# Fitting a helical minibinder to an H-type lectin domain

The site on this H-type lectin domain-containing protein posed a problem of mixed chemistry. Hydrophobic side chains from a loop and a strand lay among carboxylates, arginines and exposed backbone. A binder had to cover the greasy part while giving the polar groups around it either a partner or continued access to water.

Target sequence: MNSSPVPWKVLSANVGVGILTEGWTLDVVYPDSMDARHFVGEVVFDSPFAAPPVVHLGLTGFDVDRRASARLSIKAQKITKLGFQAVITTWDATRVFSVEFEWLAIGA

Starting minibinder, 94 residues: SKSREEAEKEFNELVDKQAAIVKEAIKKADEEGQKKLKKMLRIVRYLKDVSKWLKRKALKDLPKRVEKLKKYFSKKAIEEFNEAVEQQLDLLDQ

Backbone model:
């Protein structure tokens, strides 16, 4: 289904987050919880879309503590014409020092 | 050129010096300064464990944090901290 015949707007960027980022806690393991841990990064489009775009995220790099398995997930949520949230998740004893990803947004 | 083991040892000794400088600043700081300085200390300690790639990024960031928090450091401590950063960057380029 094509919802927009012409013209498409394509926005993209590379983003790096980690222990240097304000609010980062994925390097911390809480011994009394096995729950997944999340970091939410806000992405604001430089130019708004007419309607919520399709967003794809691509992981391009990460740095984790070698003393546990690498456990990492990234997804987009709350996609609007103005932006979206990039959610980075880890679990168990994994400590995440940094993540780099590219996002691609396509819409009208 | 130095062996990888020798370079790592020198790098980590510089981390210990930097950590000591930040710890002394924490002792003198007010409550707000302690929060920011404890974050800085955590980053400094991670320099022993993070990838070479993240070491470089952190080493470029740390002098900026020192400048923002300079009221908690003596001029001599700032000079020693930043000199260690330059030596660490040199070790990573080997």
């Amino acid at each position: 289904m094509n919802s927009s015949p012409v013209p498409w707007k394509v926005l993209s960027a590379n983003v790096g987050v980690g222990i240097l980022t304000e609010g980062w806690t994925l390097d911390v393991v809480y011994p009394d919880s096995m729950d997944a841990r999340h970091f939410v990064g806000e992405v604001v489009f430089d130019s708004p879309f007419a309607a919520p775009p399709v967003v794809h995220l691509g992981l391009t790099g990460f740095d984790v503590d070698r003393r546990a398995s690498a456990r990492l997930s990234i997804k987009a949520q709350k996609i609007t014409k103005l932006g979206f949230q990039a959610v980075i998740t880890t679990w168990d004893a994994t400590r995440v020092f940094s993540v780099e990803f590219e996002w691609l947004a396509i819409g009208a | 050129s130095k062996s990888r083991e020798e370079a790592e040892k020198e790098f980590n000794e510089l981390v210990d010096k930097q950590a000591a400088i930040v710890k002394e600043a924490i002792k003198k700081a007010d409550e707000e300064g302690q929060k920011k300085l404890k974050k800085m200390l955590r980053i400094v300690r991670y320099l022993k464990d993070v990838s070479k790639w993240l070491k470089r990024k952190a080493l470029k960031d740390l002098p900026k944090r020192v400048e923002k928090l300079k009221k908690y450091f003596s001029k001599k401590a700032i000079e020693e901290f930043n000199e260690a950063v330059e030596q660490q960057l040199d070790l990573l380029d080997q």

Every structure and every change in binding described here was computed from models of the interface, and none was measured.

In the starting model, the binder's second and third helices and the loop between them lay across the hydrophobic patch formed by target I19, L20 and F97. Binder side chains also reached the target's charged D27, D63, R67 and E100. Each mutant was made from the best design so far, called the template, and compared with it.

## 1. V50M

Binder V50, in the loop between the helices, rested against target F97. With methionine there, computed binding went down, and the starting design remained the template. M50 only grazed target I19, D63 and F97, so the longer, more flexible chain had apparently given up valine's contact without settling into a replacement.

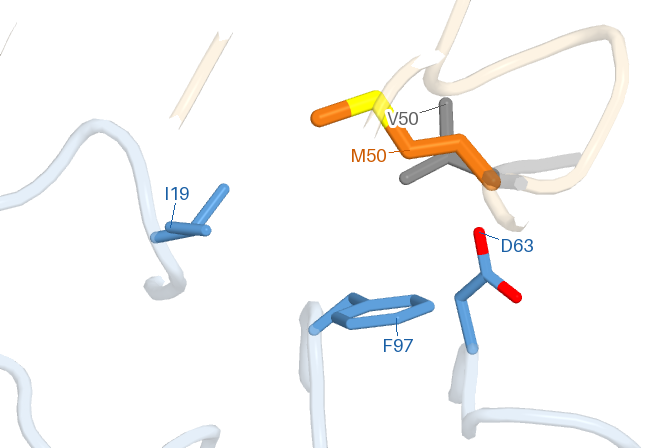
V50M is shown with the old side chain in gray, the new one in orange, and target I19, D63 and F97 in blue. These views use one predicted model apiece and draw its polar contacts as dashes; the text counts only contacts that most of the models share.

## 2. Y46S

On the binder's second helix, Y46 lay against target I19, D27 and F97 and hydrogen-bonded to D27. Cut back to serine, the mutant ranked better and became the template.

S46 itself hardly reached target I19, but its neighbours made new interactions. Binder R42 hydrogen-bonded to the backbone of target W24, and binder D49 formed a salt bridge with target R95, though it also came near the like charge of target D65. The ring may have been holding these polar groups apart, at a cost greater than its own contacts repaid.

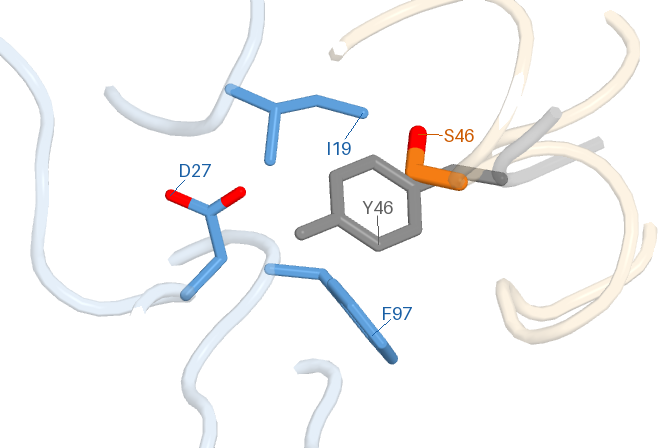
Y46S is shown with target I19, D27 and F97.

## 3. W53R

W53, on the binder's third helix, made only glancing contact with target S98 and E100. The arginine mutant scored above the template and replaced it. R53 formed a salt bridge with target E100. Either that pairing or the removal of a large, poorly packed ring beside a carboxylate could have accounted for the gain.

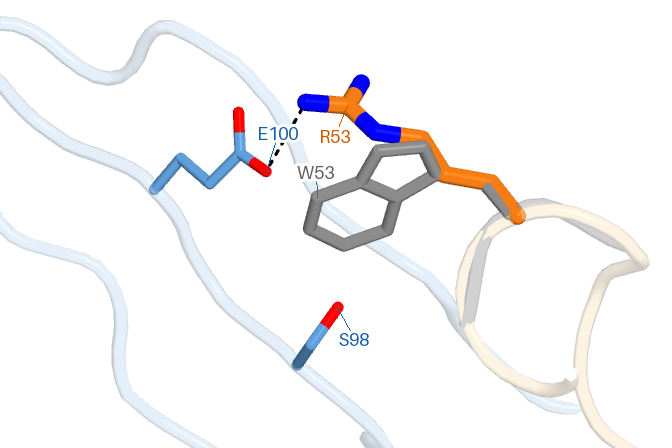
W53R is shown with target S98 and E100.

## 4. K39H

Binder K39 reached from the second helix to hydrogen-bond with the backbone of target I19 and T21. Histidine left computed binding essentially unchanged, so lysine stayed. H39 kept both bonds and added packing against target L20 and T21, which suggested that donating to the backbone mattered more here than covering extra surface.

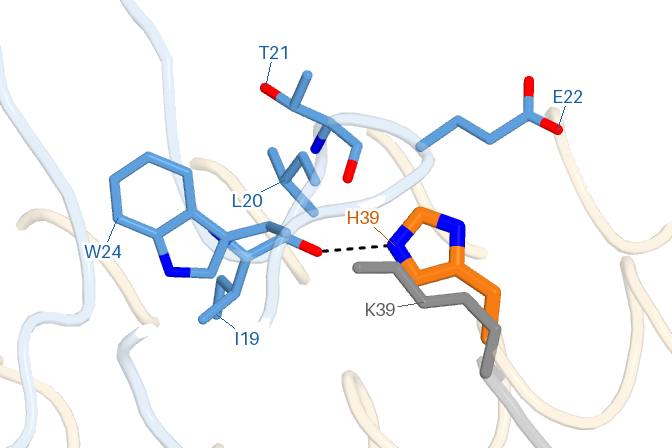
K39H is shown with target I19, L20, T21, E22 and W24.

## 5. S51Y

In the binder's loop, S51 held target D63 through both backbone and side-chain hydrogen bonds. On substitution with tyrosine, computed binding went down sharply. The binder shifted, Y51 found no stable contact, and binder L54 lost its packing against D63. Serine's short reach lets its hydroxyl work beside the backbone in gripping a carboxylate, and the bulky ring probably could not fit that close approach.

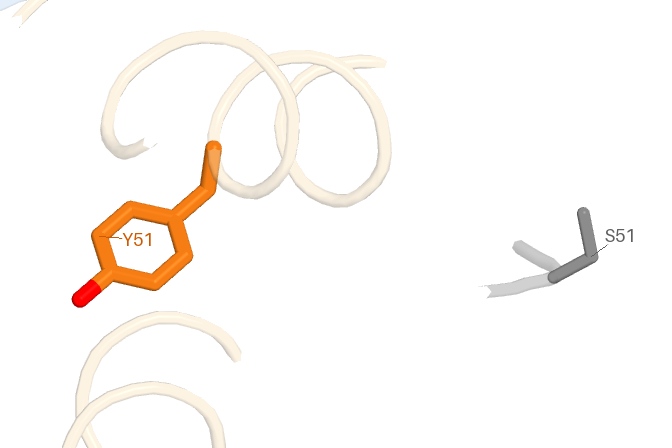
S51Y is shown with the old binder laid onto the new pose, and no target residue close enough to draw.

## 6. R42H and R65L

Binder R42, on the second helix, formed a salt bridge with target D27, hydrogen-bonded to the W24 backbone and leaned on V28. Binder R65, on the third helix, hydrogen-bonded to the backbone of target L20. The double mutant ranked far worse.

H42 retained only a hydrogen bond to D27, L65 had no steady partner, and binder K39 lost its bonds to target I19 and T21. The hold on this target loop seemed to have loosened broadly, although the loss could not be assigned to either substitution alone.

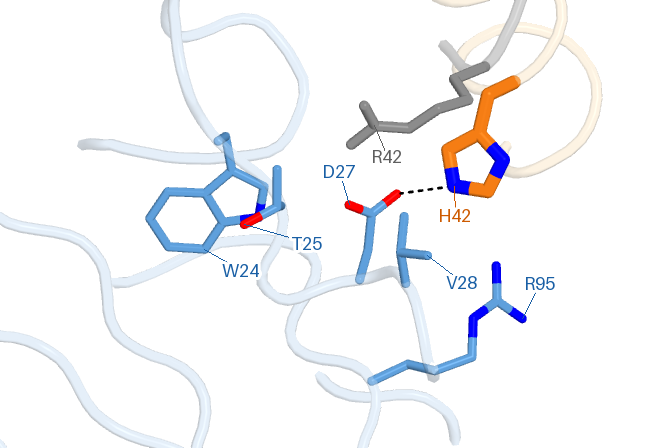
R42H is shown with target W24, T25, D27, V28 and R95.

## 7. D49P

At the end of the binder's second helix, D49 paired with target R67 and R95, touched F97 and sat near the negatively charged D65. Proline scored below the template. P49 kept only the F97 contact. The lost salt bridges were one possible cause, but proline also lacks an amide hydrogen and constrains the backbone, which may have strained the turn into the binder's loop.

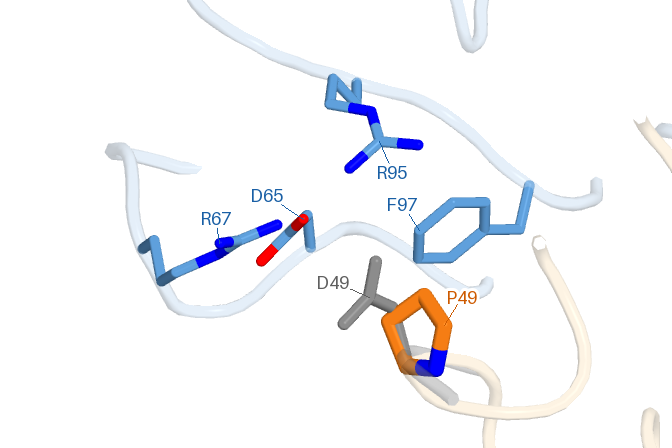
D49P is shown with target D65, R67, R95 and F97.

## 8. D49E and R65Y

This mutant lengthened the binder's acid facing target R67 and R95, and replaced the arginine bonded to the backbone of target L20. Computed binding went down by a wide margin.

E49 reproduced the aspartate's contacts. Y65 lay against L20 without the hydrogen bond, and binder K39 again let go of target I19 and T21. That pattern pointed toward position 65, though a cost from the longer acid could not be excluded.

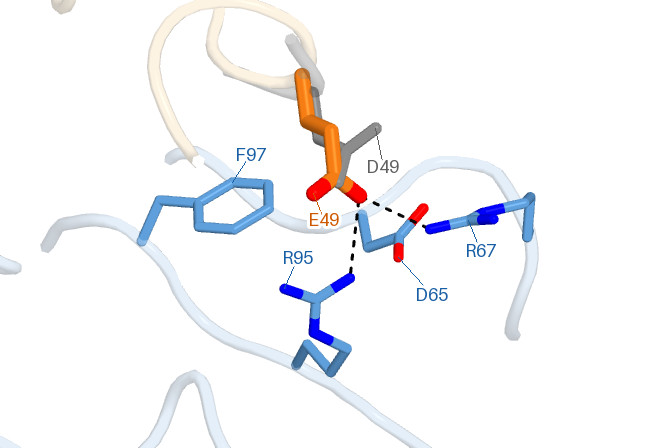
D49E is shown with target D65, R67, R95 and F97.

## 9. L54Y

From the third helix, binder L54 nestled among target I19, D63 and F97. With tyrosine in its place, the design ranked worse. Y54 still touched I19 but exchanged D63 and F97 for target L20 and S98. The rigid ring was probably a poor match for the space that leucine had filled.

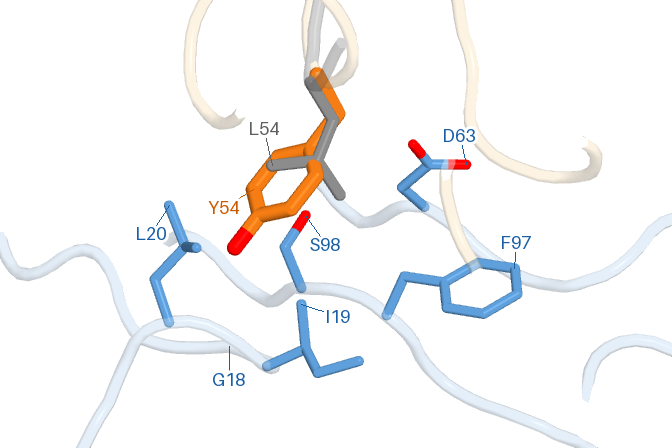
L54Y is shown with target G18, I19, L20, D63, F97 and S98.

## 10. R53Y

Tyrosine replaced binder R53, the salt-bridge partner of target E100. Computed binding went down, and arginine was retained. Y53 merely brushed E100, and binder R42 lost contact with target V28. Like the original tryptophan, this ring seemed to find little to pack against.

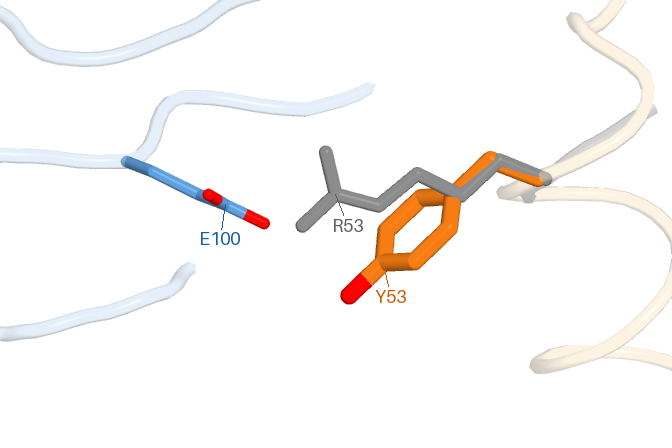
R53Y is shown with target E100.

## 11. V50M and L54M

Two binder residues over the hydrophobic patch changed together: V50, which touched target F97, and L54, which touched target I19, D63 and F97. The mutant scored above the template, and both methionines were carried forward.

M50 now packed against target I19 and F97, while M54 covered L20, D63 and F97. Binder I43 gained contact with target I19 and binder S46 hydrogen-bonded to target R95, although binder S51 lost its backbone bond to D63. The flexible chains appeared to share out the patch, with M50 taking over I19 as M54 reached L20. V50M alone had ranked worse in the starting design, but positions 46 and 53 had changed since, and L54M was never tested alone, so cooperation between the methionines remained an inference.

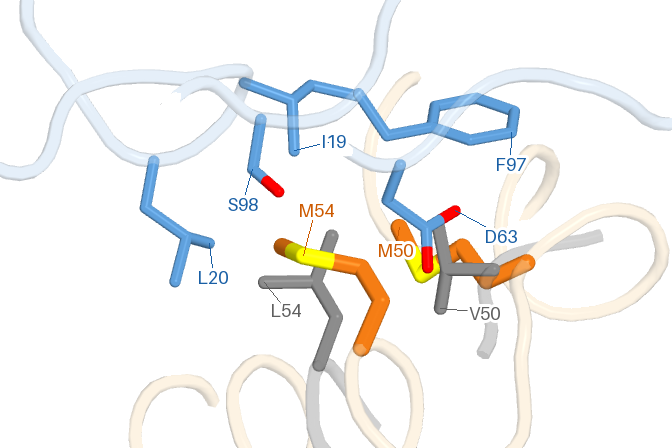
L54M and V50M are shown with target I19, L20, D63, F97 and S98.

## 12. R53W and M54F

In the new template, binder R53 paired with target E100, and binder M54 lay on target L20, D63 and F97. Making both aromatic gave a mutant that ranked worse. W53 scarcely reached E100, whereas F54 kept methionine's partners and added target I19 and S98. Tryptophan had already fared poorly at 53 and might have explained the loss, leaving the effect of phenylalanine unresolved.

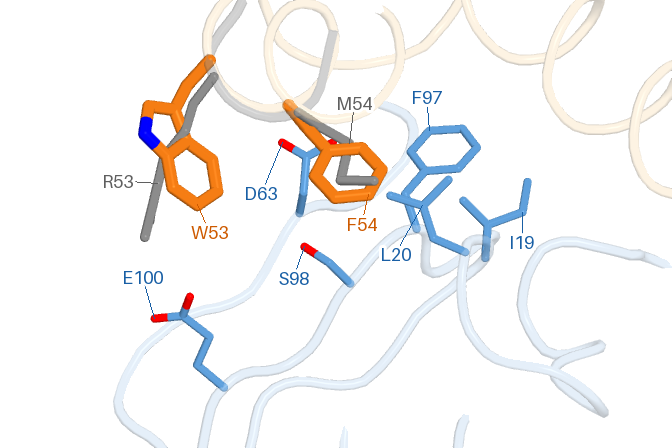
M54F and R53W are shown with target I19, L20, D63, F97, S98 and E100.

## 13. R65E

Binder R65, hydrogen-bonded to the backbone of target L20, was now changed on its own. Glutamate scored below the template. E65 only skimmed L20, binder M54 lost its packing there, and binder K39 lost its bond to target I19. A carboxylate cannot donate to a backbone carbonyl. Since K39 had slipped in every mutant lacking R65, the arginine probably helped to seat the binder along this loop.

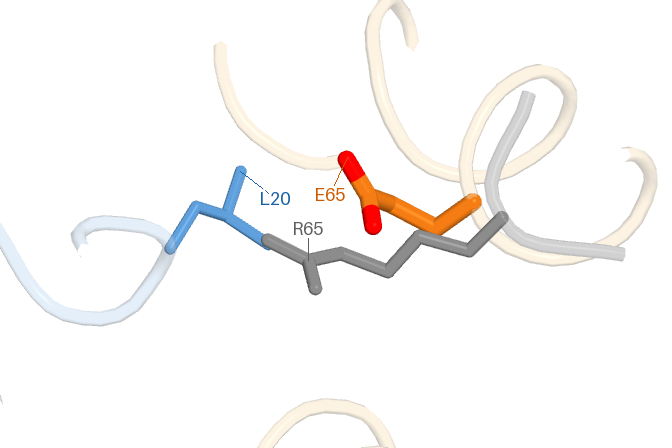
R65E is shown with target L20.

## 14. M50S and M54K

Between them, binder M50 and M54 covered target I19, L20, D63 and F97. With serine and lysine in their places, computed binding went down steeply. The binder could no longer be placed reliably, so no new contacts could be read. Most likely, shrinking one side chain and charging the other had removed too much of the interface's hydrophobic centre.

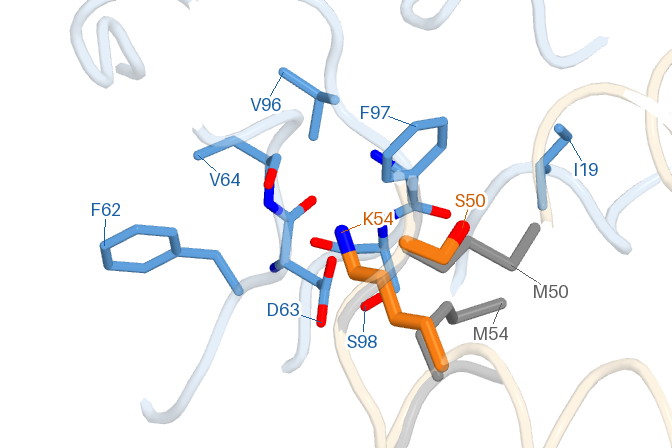
M54K and M50S are shown laid onto the earlier design's pose, with target I19, F62, D63, V64, V96, F97 and S98.

## 15. R53E

This substitution reversed the charge of binder R53, opposite target E100. The mutant ranked about level with the template and was not adopted. E53 made no lasting target contact, and binder S51 regained its backbone bond to target D63. The salt bridge thus looked dispensable, perhaps because binder K57 also paired with E100 or because the recovered bond compensated.

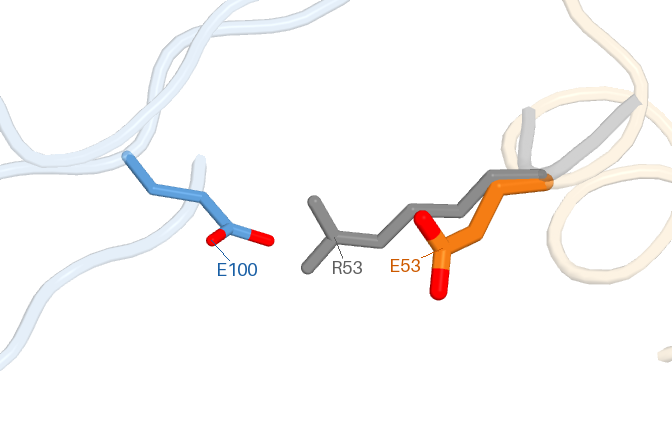
R53E is shown with target E100.

## 16. R53N

Neutral asparagine next replaced the same binder arginine, the partner of target E100. Computed binding again held steady, and the template kept R53. N53 had no stable partner, and the backbone bond from binder S51 to target D63 returned here too. Taken together, the variants suggested that W53R had helped more by removing a ring than by adding a charge.

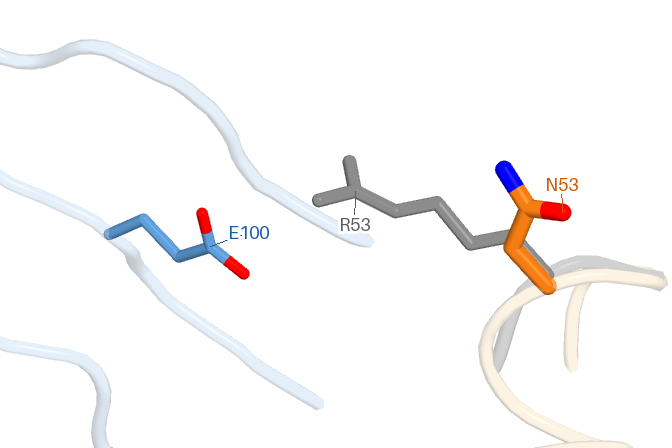
R53N is shown with target E100.

## 17. D49M

Binder D49 formed salt bridges with target R67 and R95 while pressing against F97 and the like-charged D65. Methionine scored about the same, leaving the template unchanged.

M49 lay along target D65, R66, R67 and F97. Binder S51 regained its backbone bond to target D63, and binder M54 lost contact with F97. New packing and relief of repulsion may have offset the missing salt bridges. Proline had lost the same bridges without adding packing, and probably paid a backbone penalty too.

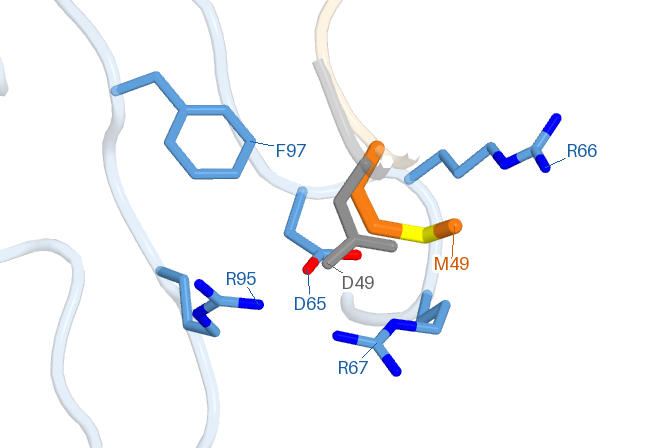
D49M is shown with target D65, R66, R67, R95 and F97.

## The final design and what the target wanted

The best design carried Y46S, V50M, W53R and L54M. It ranked far better than the start, and its interface was predicted with confidence.

Final sequence: SKSREEAEKEFNELVDKQAAIVKEAIKKADEEGQKKLKKMLRIVRSLKDMSKRMKRKALKDLPKRVEKLKKYFSKKAIEEFNEAVEQQLDLLDQ

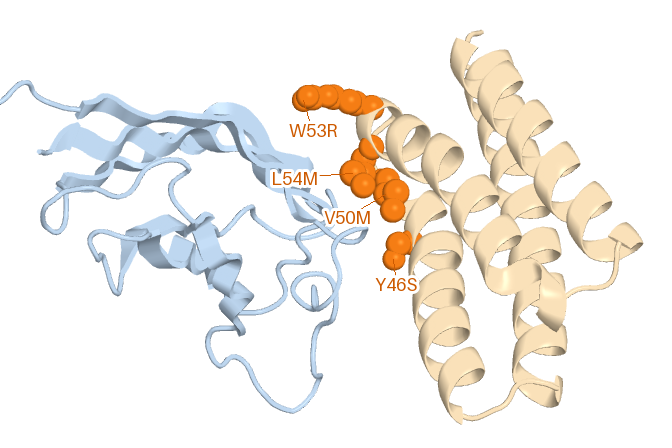
The final complex is shown with the target in pale blue, the binder in pale orange, and side chains that differ from the start as orange spheres.

The predictions favored nonpolar cover for target I19, L20 and F97, supplied best by methionines together at binder positions 50 and 54, alongside I43. They also favored small polar residues nearby: serine at 51 against target D63, and serine over tyrosine at 46.

Along the target loop from I19 to V28, the favored designs offered hydrogen-bond donors to the backbone: lysine or histidine at binder position 39, and arginines at 42 and 65, with R42 also meeting target D27. The case for R42 was less direct, since it was never changed alone. Other binder positions were more tolerant, with 49 accepting aspartate or methionine and 53 accepting polar residues regardless of charge.

The changes to avoid, by these predictions, were aromatic rings at binder positions 51 and 53, tyrosine at 54, proline at 49, loss of the arginine at 65, and polar side chains at 50 and 54 together.